Target, sterol-binding protein: MDNFLTAEWVERYRLHWNEQSELLQGLKGFSALIEYGWEDGSKPSAFLLVEDGRAIAAGWGEAPGKPVFVMKASAENWRRLREGTLSGRAALLTKKLKFQGSMITAMKYMGPFEKSIALLSAV

Starting nanobody, numbered sequentially along the chain: EVQLVESGGGLVQPGGSLRLSCAASGFTLRYLPMAWYRQAPGKGRELVAGITSRGSTKYADSVKGRFTISRDNAKNTLYLQMNSLRPEDTAVYYCAAARIYRGFKLEYFGYWGQGTLVTVSS

This is the structural model for those sequences.
């Protein structure tokens, strides 16, 4: 928990992402810079660059560019997402995961997005 | 698939100029920190110039004022303008893209071209 959304954590997340055939196949055609952050802004964000479904770079702190998708939550809601007691879909609908970005694109890729949220528990 | 292809190397006399190009495919170049590295015979790879995704630049002291890194986001291409070339600039020049969004240390770069040879000789 202490290392969540750190530089080391997001690089491990990137490696695990690329091991998930469901993500790689389900996100073909999806390219985005994604920000994962803290709702209260208390800590720096992590960043993941996805190109054609593959997570090709990861970073932490200063944004490397303008993110296409921004997801922010409280520490408690991130914990629930990581533990699997709150699904990604439920978190979006109840705004426990604050989302900025194209909802049309999010709906198109909701299944793979939810799998990427479930992956948080494996890191 | 991330691919980087360098071009523009060659033989040039001291004091001359060359412009290197790096065509990128498989990703949007402006989202990744990019760099030029070079490797002279018998030496390790060293940073020549880097550009962050936001456009900030860094140069090795040995090339500062003579070399300029730039990019054309519409063409997905990275450039290195090399002026006032010296024999010690002779090396294979590599285009590189970051895998880790940190600085310009060699270990943060995970995508490399095959290199283009620059020879500065009379």
């Amino acid at each position: 928990m202490d290392n969540f959304l750190t530089a080391e954590w997001v690089e491990r997340y990137r490696l695990h992402w690329n091991e998930q055939s469901e993500l790689l196949q389900g996100l073909k055609g999806f390219s985005a810079l994604i920000e994962y952050g803290w709702e209260d802004g208390s800590k720096p964000s992590a960043f993941l660059l996805v190109e054609d479904g593959r997570a090709i770079a990861a970073g932490w702190g200063e944004a490397p560019g303008k993110p296409v998708f921004v997801m922010k939550a409280s520490a408690e809601n991130w914990r629930r997402l990581r533990e699997g007691t709150l699904s990604g879909r439920a978190a979006l609908l109840t705004k426990k995961l604050k989302f900025q970005g194209s909802m049309i694109t999010a709906m198109k890729y909701m299944g793979p997005f939810e799998k990427s949220i479930a992956l948080l528990s494996a890191v | 698939e991330v691919q980087l292809v360098e071009s523009g190397g060659g033989l040039v006399q001291p004091g001359g100029s060359l412009r290197l190009s790096c065509a990128a495919s498989g990703f949007t170049l402006r989202y990744l920190p990019m760099a030029w590295y070079r490797q002279a015979p018998g030496k390790g790879r060293e940073l020549v110039a880097g550009i962050t995704s936001r456009g900030s630049t860094k140069y090795a002291d040995s090339v500062k004022g003579r070399f300029t890194i730039s990019r054309d986001n519409a063409k997905n291409t990275l450039y290195l303008q090399m002026n006032s070339l010296r024999p010690e600039d002779t090396a294979v020049y590599y285009c590189a893209a970051a895998r880790i969004y940190r600085g310009f240390k060699l270990e943060y770069f995970g995508y490399w071209g095959q290199g283009t040879l620059v020879t500065v000789s009379s």

None of these binders has been made or tested, so every structure and binding effect is a prediction.

## Round 1: Tyr111 to Pro

Carrying Tyr111 to Pro in the binder's CDR3, the modelled complex appears less stable than the reference, which is the best design so far and here the starting nanobody. Tyr111 rests against target Ile56 and hydrogen bonds to its backbone. Proline has neither the aromatic ring nor the hydroxyl, which may explain the loss, though the variant cannot be placed reliably on the target. Tyr111 stays.

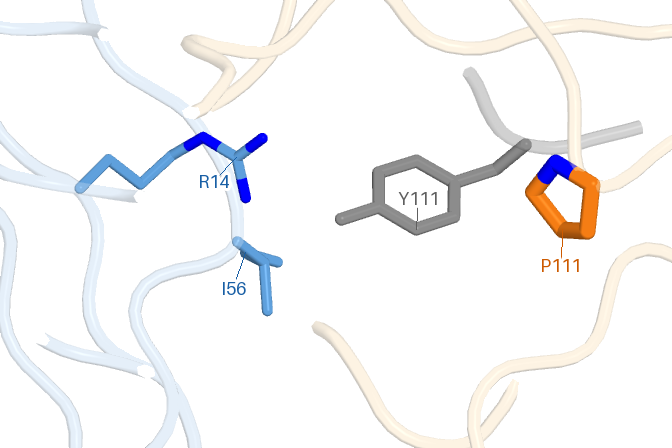
Tyr111 to Pro, laid onto the reference pose, with the old side chain gray, the new one orange, and target Arg14 and Ile56 blue. The close-ups each come from a single predicted structure, whose polar contacts are dashed; the text counts only contacts that most of the models share.

## Round 2: Phe27 to Leu

According to the prediction, the Phe27 to Leu variant binds about as well as the reference. In CDR1, Phe27 lies against target Glu51 and Ile56, which the smaller leucine only grazes. Binder Thr28 gains a hydrogen bond to Glu51, perhaps offsetting the looser packing. The mutation is not kept.

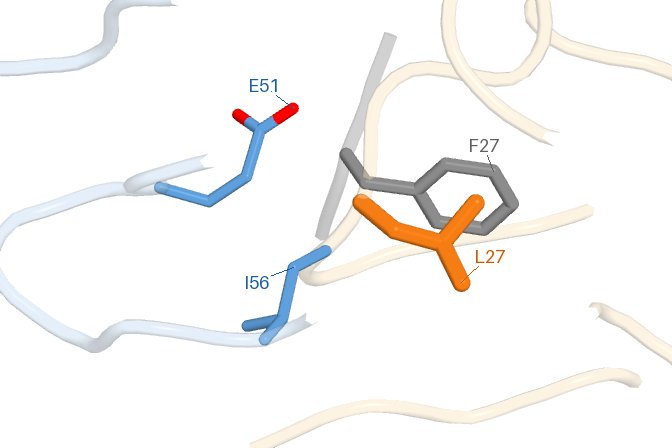
Phe27 to Leu beside target Glu51 and Ile56.

## Round 3: Tyr31 to Phe

With Tyr31 to Phe in place, the binder roughly matches the reference in predicted binding. Either ring at this CDR1 position meets target Leu49, and phenylalanine also reaches target Leu33. The hydroxyl seems dispensable, and the added hydrophobic contact brings no clear benefit. The reference is unchanged.

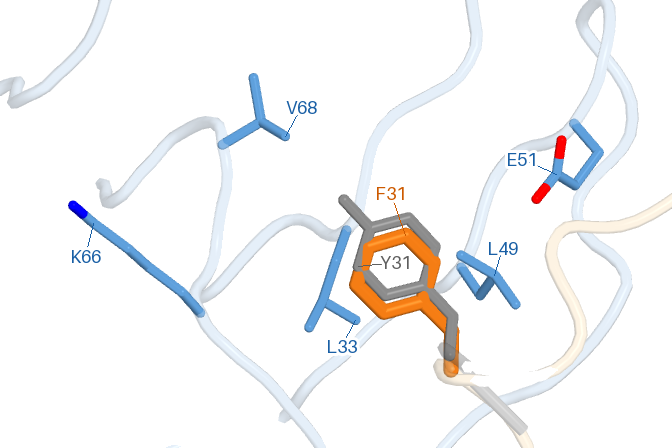
Tyr31 to Phe among target residues including Leu33, Leu49 and Glu51.

## Round 4: Arg99 to His

For the Arg99 to His variant, computed affinity is far higher than for the reference. Arg99, in CDR3, presses against target Arg14, bringing two positive charges together. Histidine keeps that packing and the backbone-to-backbone hydrogen bond with target Ala58, but is mostly uncharged at neutral pH. Relief of repulsion is the likely cause, although binder Ile100 also gains contact with target Glu11. This variant becomes the reference.

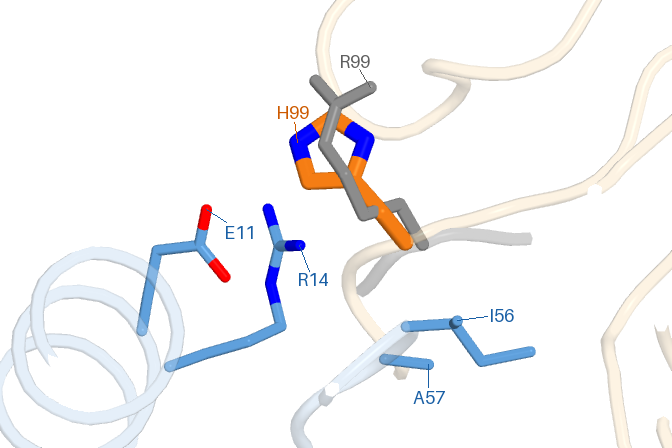
Arg99 to His near target Glu11, Arg14, Ile56 and Ala57.

## Round 5: Positions 31, 53 and 101

The call for Tyr31 to Lys, Ser53 to Met and Tyr101 to Phe together is that predicted binding is up. Lys31 trades packing against target Leu49 for a salt bridge with target Glu51. In CDR2, Met53 still touches target Pro64 but loses serine's hydrogen bond to its backbone.

In CDR3, Phe101 keeps tyrosine's contacts with target Ala57, Ala58, Gly59 and Pro64, including the backbone hydrogen bond with Ala58, and adds Leu49. Binder Phe27 and Leu32 lose their packing against the target. The salt bridge plausibly helps, but no single mutation can take the credit. All three enter the reference.

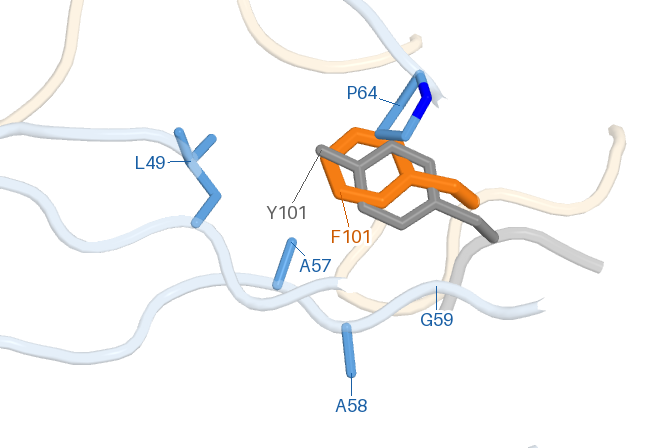
Tyr101 to Phe with target Leu49, Ala57, Ala58, Gly59 and Pro64.

## Round 6: Positions 31, 100 and 101

Against the target, combining Lys31 to Phe, Ile100 to Trp and Phe101 to Ile is predicted to make a far worse binder than the reference. Phe31 gives up the salt bridge to target Glu51 for contact with target Leu49, which Ile101 no longer reaches. Where Ile100 hardly met the target, Trp100 spreads over its Ala7, Val10, Ala58, Gly59 and Trp60. Binder Phe27, Leu32 and Arg54 also gain contacts. Losing the salt bridge or the ring at 101 may outweigh these additions, but the effects cannot be separated. None of the mutations is kept.

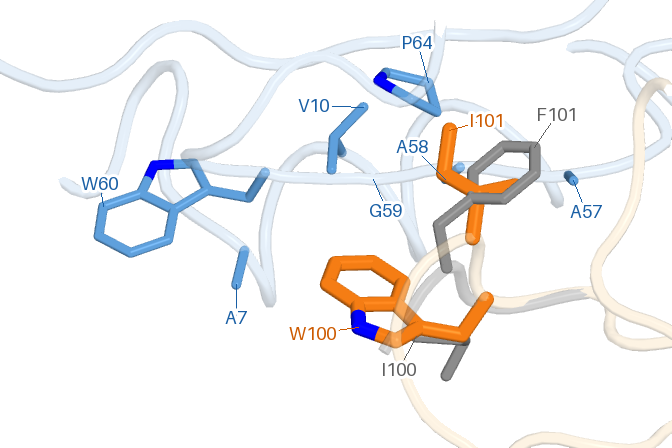
Phe101 to Ile and Ile100 to Trp among target residues including Ala7, Val10, Ala58, Trp60 and Pro64.

## Round 7: Phe101 to Ser

Carrying Phe101 to Ser, the modelled complex appears far less stable than the reference. The variant has no dependable pose, so its contacts are unknown. A small polar side chain probably cannot cover the largely nonpolar surface formed by target Leu49, Ala57, Ala58, Gly59 and Pro64. Phe101 stays.

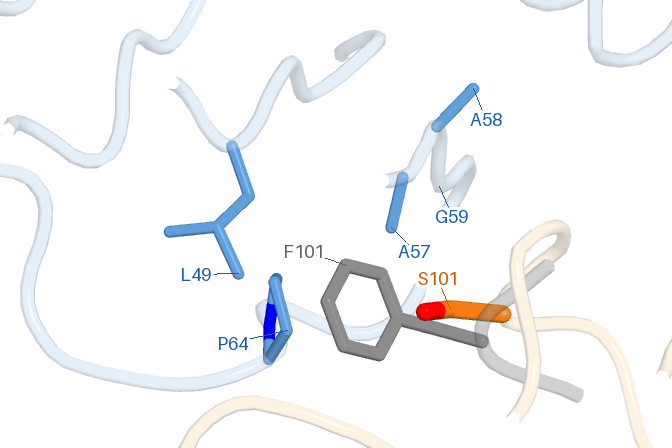
Phe101 to Ser with target Leu49, Ala57, Ala58, Gly59 and Pro64.

## Round 8: Phe101 to Tyr

According to the prediction, the Phe101 to Tyr variant binds much like the reference. Tyrosine covers the same target residues, Leu49 included, and keeps the backbone hydrogen bond with target Ala58. Either ring seems to serve, which suggests that the gain in round 5 comes from binder position 31, position 53 or both. The reference retains phenylalanine.

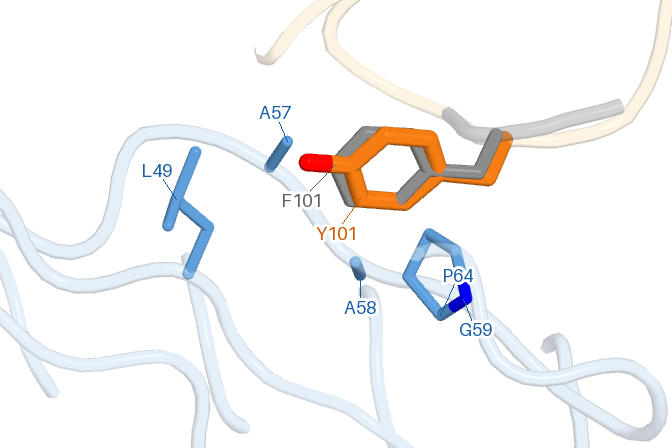
Phe101 to Tyr with target Leu49, Ala57, Ala58, Gly59 and Pro64.

## Round 9: Phe27 to Ala

With Phe27 to Ala in place, the binder is expected to underperform the reference. Phe27 only brushes target Ile56 in this background, alanine brushes target Glu51 and Ile56, and binder Lys31 gains packing against target Leu49. These contacts do not explain the loss. Since leucine is tolerated in round 2, hydrophobic bulk here may support the shape of CDR1. Phe27 stays.

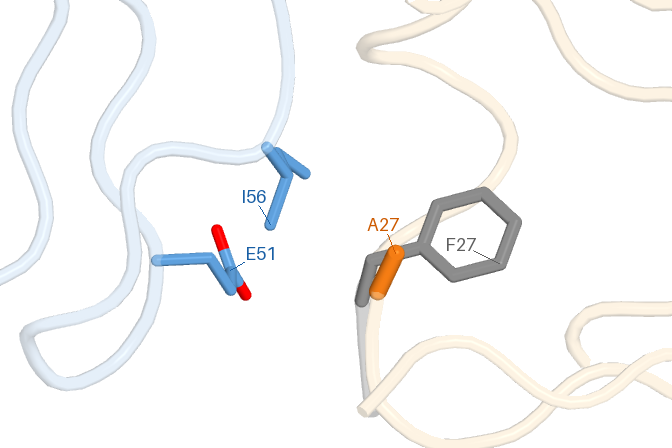
Phe27 to Ala beside target Glu51 and Ile56.

## Round 10: Positions 26, 98 and 111

For the variant with Gly26 to Arg, Ala98 to Tyr and Tyr111 to Val, computed affinity is far lower than for the reference. Gly26 in CDR1 just reaches target Glu51, and Ala98 in CDR3 just reaches target Ile56 and Ala57. Much larger residues may not fit there, and valine cannot reproduce tyrosine's hydrogen bond to the Ile56 backbone. With three mutations and no trustworthy pose, the cause remains open. All three are dropped.

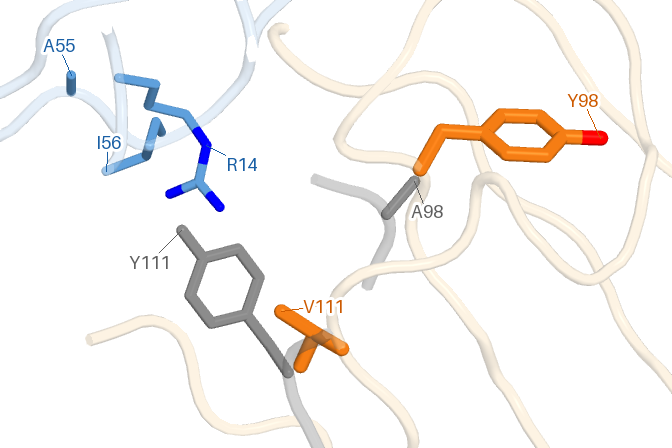
Ala98 to Tyr and Tyr111 to Val near target Arg14, Ala55 and Ile56.

## Round 11: His99 to Arg

The call for His99 to Arg is that predicted binding is sharply down from the reference. Arginine keeps the backbone hydrogen bond with target Ala58 and forms a salt bridge with target Glu11, while binder Lys31 adds packing against target Glu51. However, arginine again sits close to target Arg14. As round 4 suggests, that repulsion seems to dominate, even with an acidic partner in reach. His99 stays.

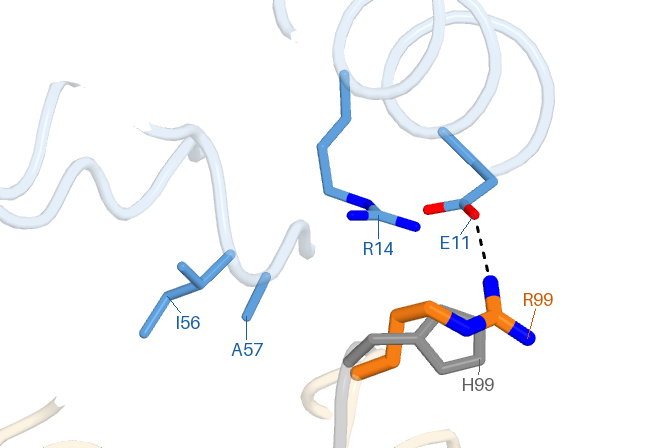
His99 to Arg near target Glu11, Arg14, Ile56 and Ala57.

## Round 12: Positions 31, 99 and 101

Together, Lys31 to Phe, His99 to Leu and Phe101 to Tyr are predicted to make a far worse binder than the reference. The variant's placement is too uncertain to give contacts. Tyr101 alone is neutral in round 8, so suspicion falls on Phe31, which cannot form the salt bridge with target Glu51, and on the nonpolar Leu99 in the position facing target Arg14. Neither is isolated, and the reference stands.

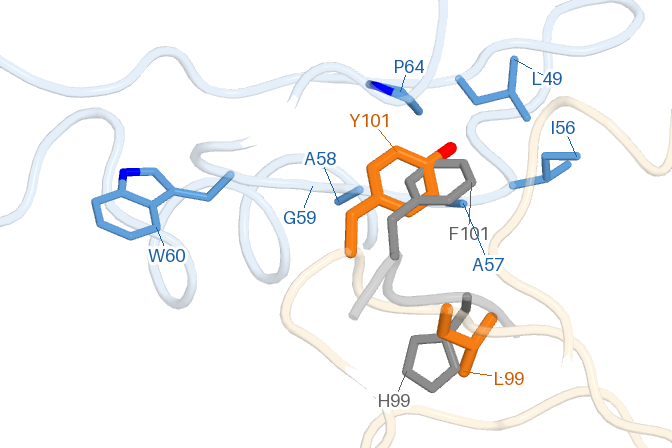
Phe101 to Tyr and His99 to Leu among target residues including Leu49, Ile56, Ala58 and Pro64.

## Round 13: Phe101 to Val

Carrying Phe101 to Val, the modelled complex appears less stable than the reference. Valine preserves the backbone hydrogen bond with target Ala58 and still meets target Pro64, but no longer packs against the target's Leu49, Ala57, Ala58 or Gly59. Hydrophobicity without the breadth of a ring seems insufficient. Phe101 stays.

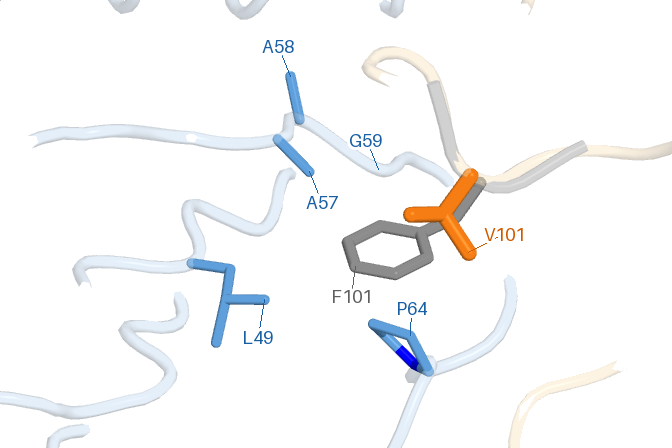
Phe101 to Val with target Leu49, Ala57, Ala58, Gly59 and Pro64.

## Round 14: His99 to Ser

According to the prediction, the His99 to Ser variant binds about as well as the reference. Serine loses the packing against target Arg14 but keeps the backbone hydrogen bond with target Ala58, and binder Lys31 adds packing against target Glu51. Histidine's advantage over arginine therefore probably lies in its lack of charge more than in its ring. The reference keeps His99.

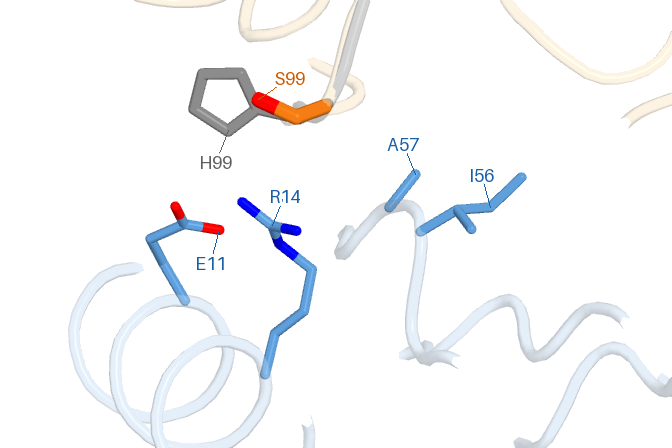
His99 to Ser near target Glu11, Arg14, Ile56 and Ala57.

## Round 15: Met53 to Asn

With Met53 to Asn in place, the binder is expected to outperform the reference. Methionine only leans on target Pro64, whereas asparagine hydrogen bonds to its backbone, where the carbonyl is a natural partner for an amide donor. CDR1 also gains packing, with Phe27 against target Ile56, and Lys31 and Leu32 against target Leu49. Both effects may contribute. This variant becomes the reference.

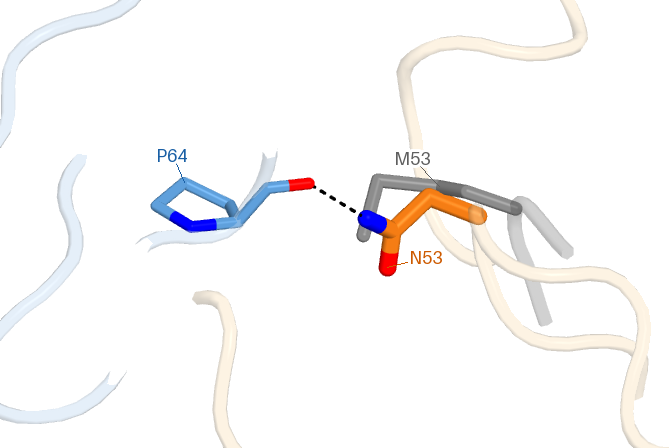
Met53 to Asn beside target Pro64.

## Round 16: Positions 28, 32 and 53

For the variant with Thr28 to Val, Leu32 to Phe and Asn53 to Met, computed affinity is far lower than for the reference. No reliable pose emerges. Met53 undoes the gain of round 15 and probably explains part of the drop. In CDR1, Thr28 only skims target Glu51, while Leu32 fits against target Leu49 and Ile56, where phenylalanine could be too bulky. The mutations are not kept.

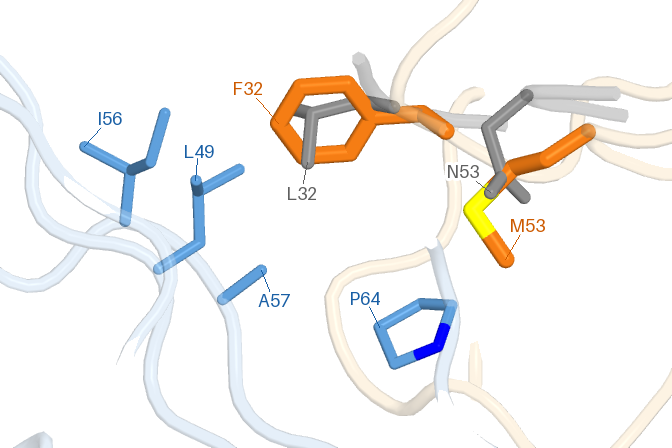
Leu32 to Phe and Asn53 to Met with target Leu49, Ile56, Ala57 and Pro64.

## What the target wants

The best design comes from round 15 and is predicted to bind far better than the starting nanobody. It differs from the start by Tyr31 to Lys, Ser53 to Asn, Arg99 to His and Tyr101 to Phe, and its interface is modelled with confidence.

Final sequence: EVQLVESGGGLVQPGGSLRLSCAASGFTLRKLPMAWYRQAPGKGRELVAGITNRGSTKYADSVKGRFTISRDNAKNTLYLQMNSLRPEDTAVYYCAAAHIFRGFKLEYFGYWGQGTLVTVSS

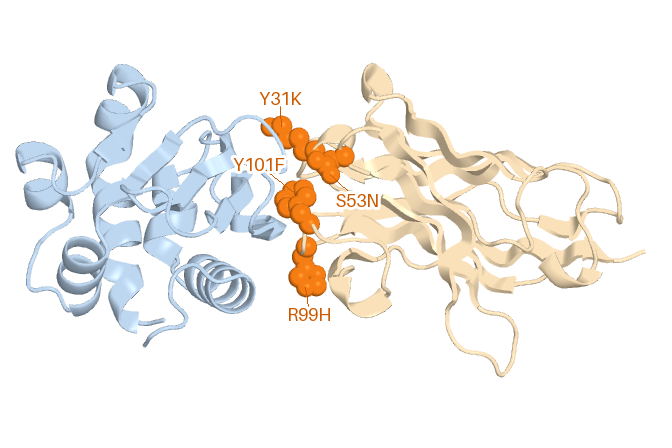
The final complex, with the target pale blue, the binder pale orange and the side chains that differ from the start as orange spheres.

The predictions favor a CDR3 that lies along the target strand from Ile56 to Gly59, with binder positions 99 and 101 making backbone hydrogen bonds to target Ala58. They prefer phenylalanine or tyrosine at 101, and histidine or serine at 99, next to target Arg14. Binder Tyr111 appears worth keeping, as it covers target Ile56 and hydrogen bonds to both its backbone and target Arg14.

In CDR2, they favor asparagine over methionine at 53, bonded to the backbone of target Pro64, while binder Arg54 bonds to that of target Ala63. In CDR1, they favor a large hydrophobic residue at 27, which joins Leu32 and framework Val2 around target Ile56. Binder Lys31 pairs with target Glu51 and looks useful, though its effect is never isolated.

The predictions argue against arginine at 99, serine or valine at 101, alanine at 27 and proline at 111.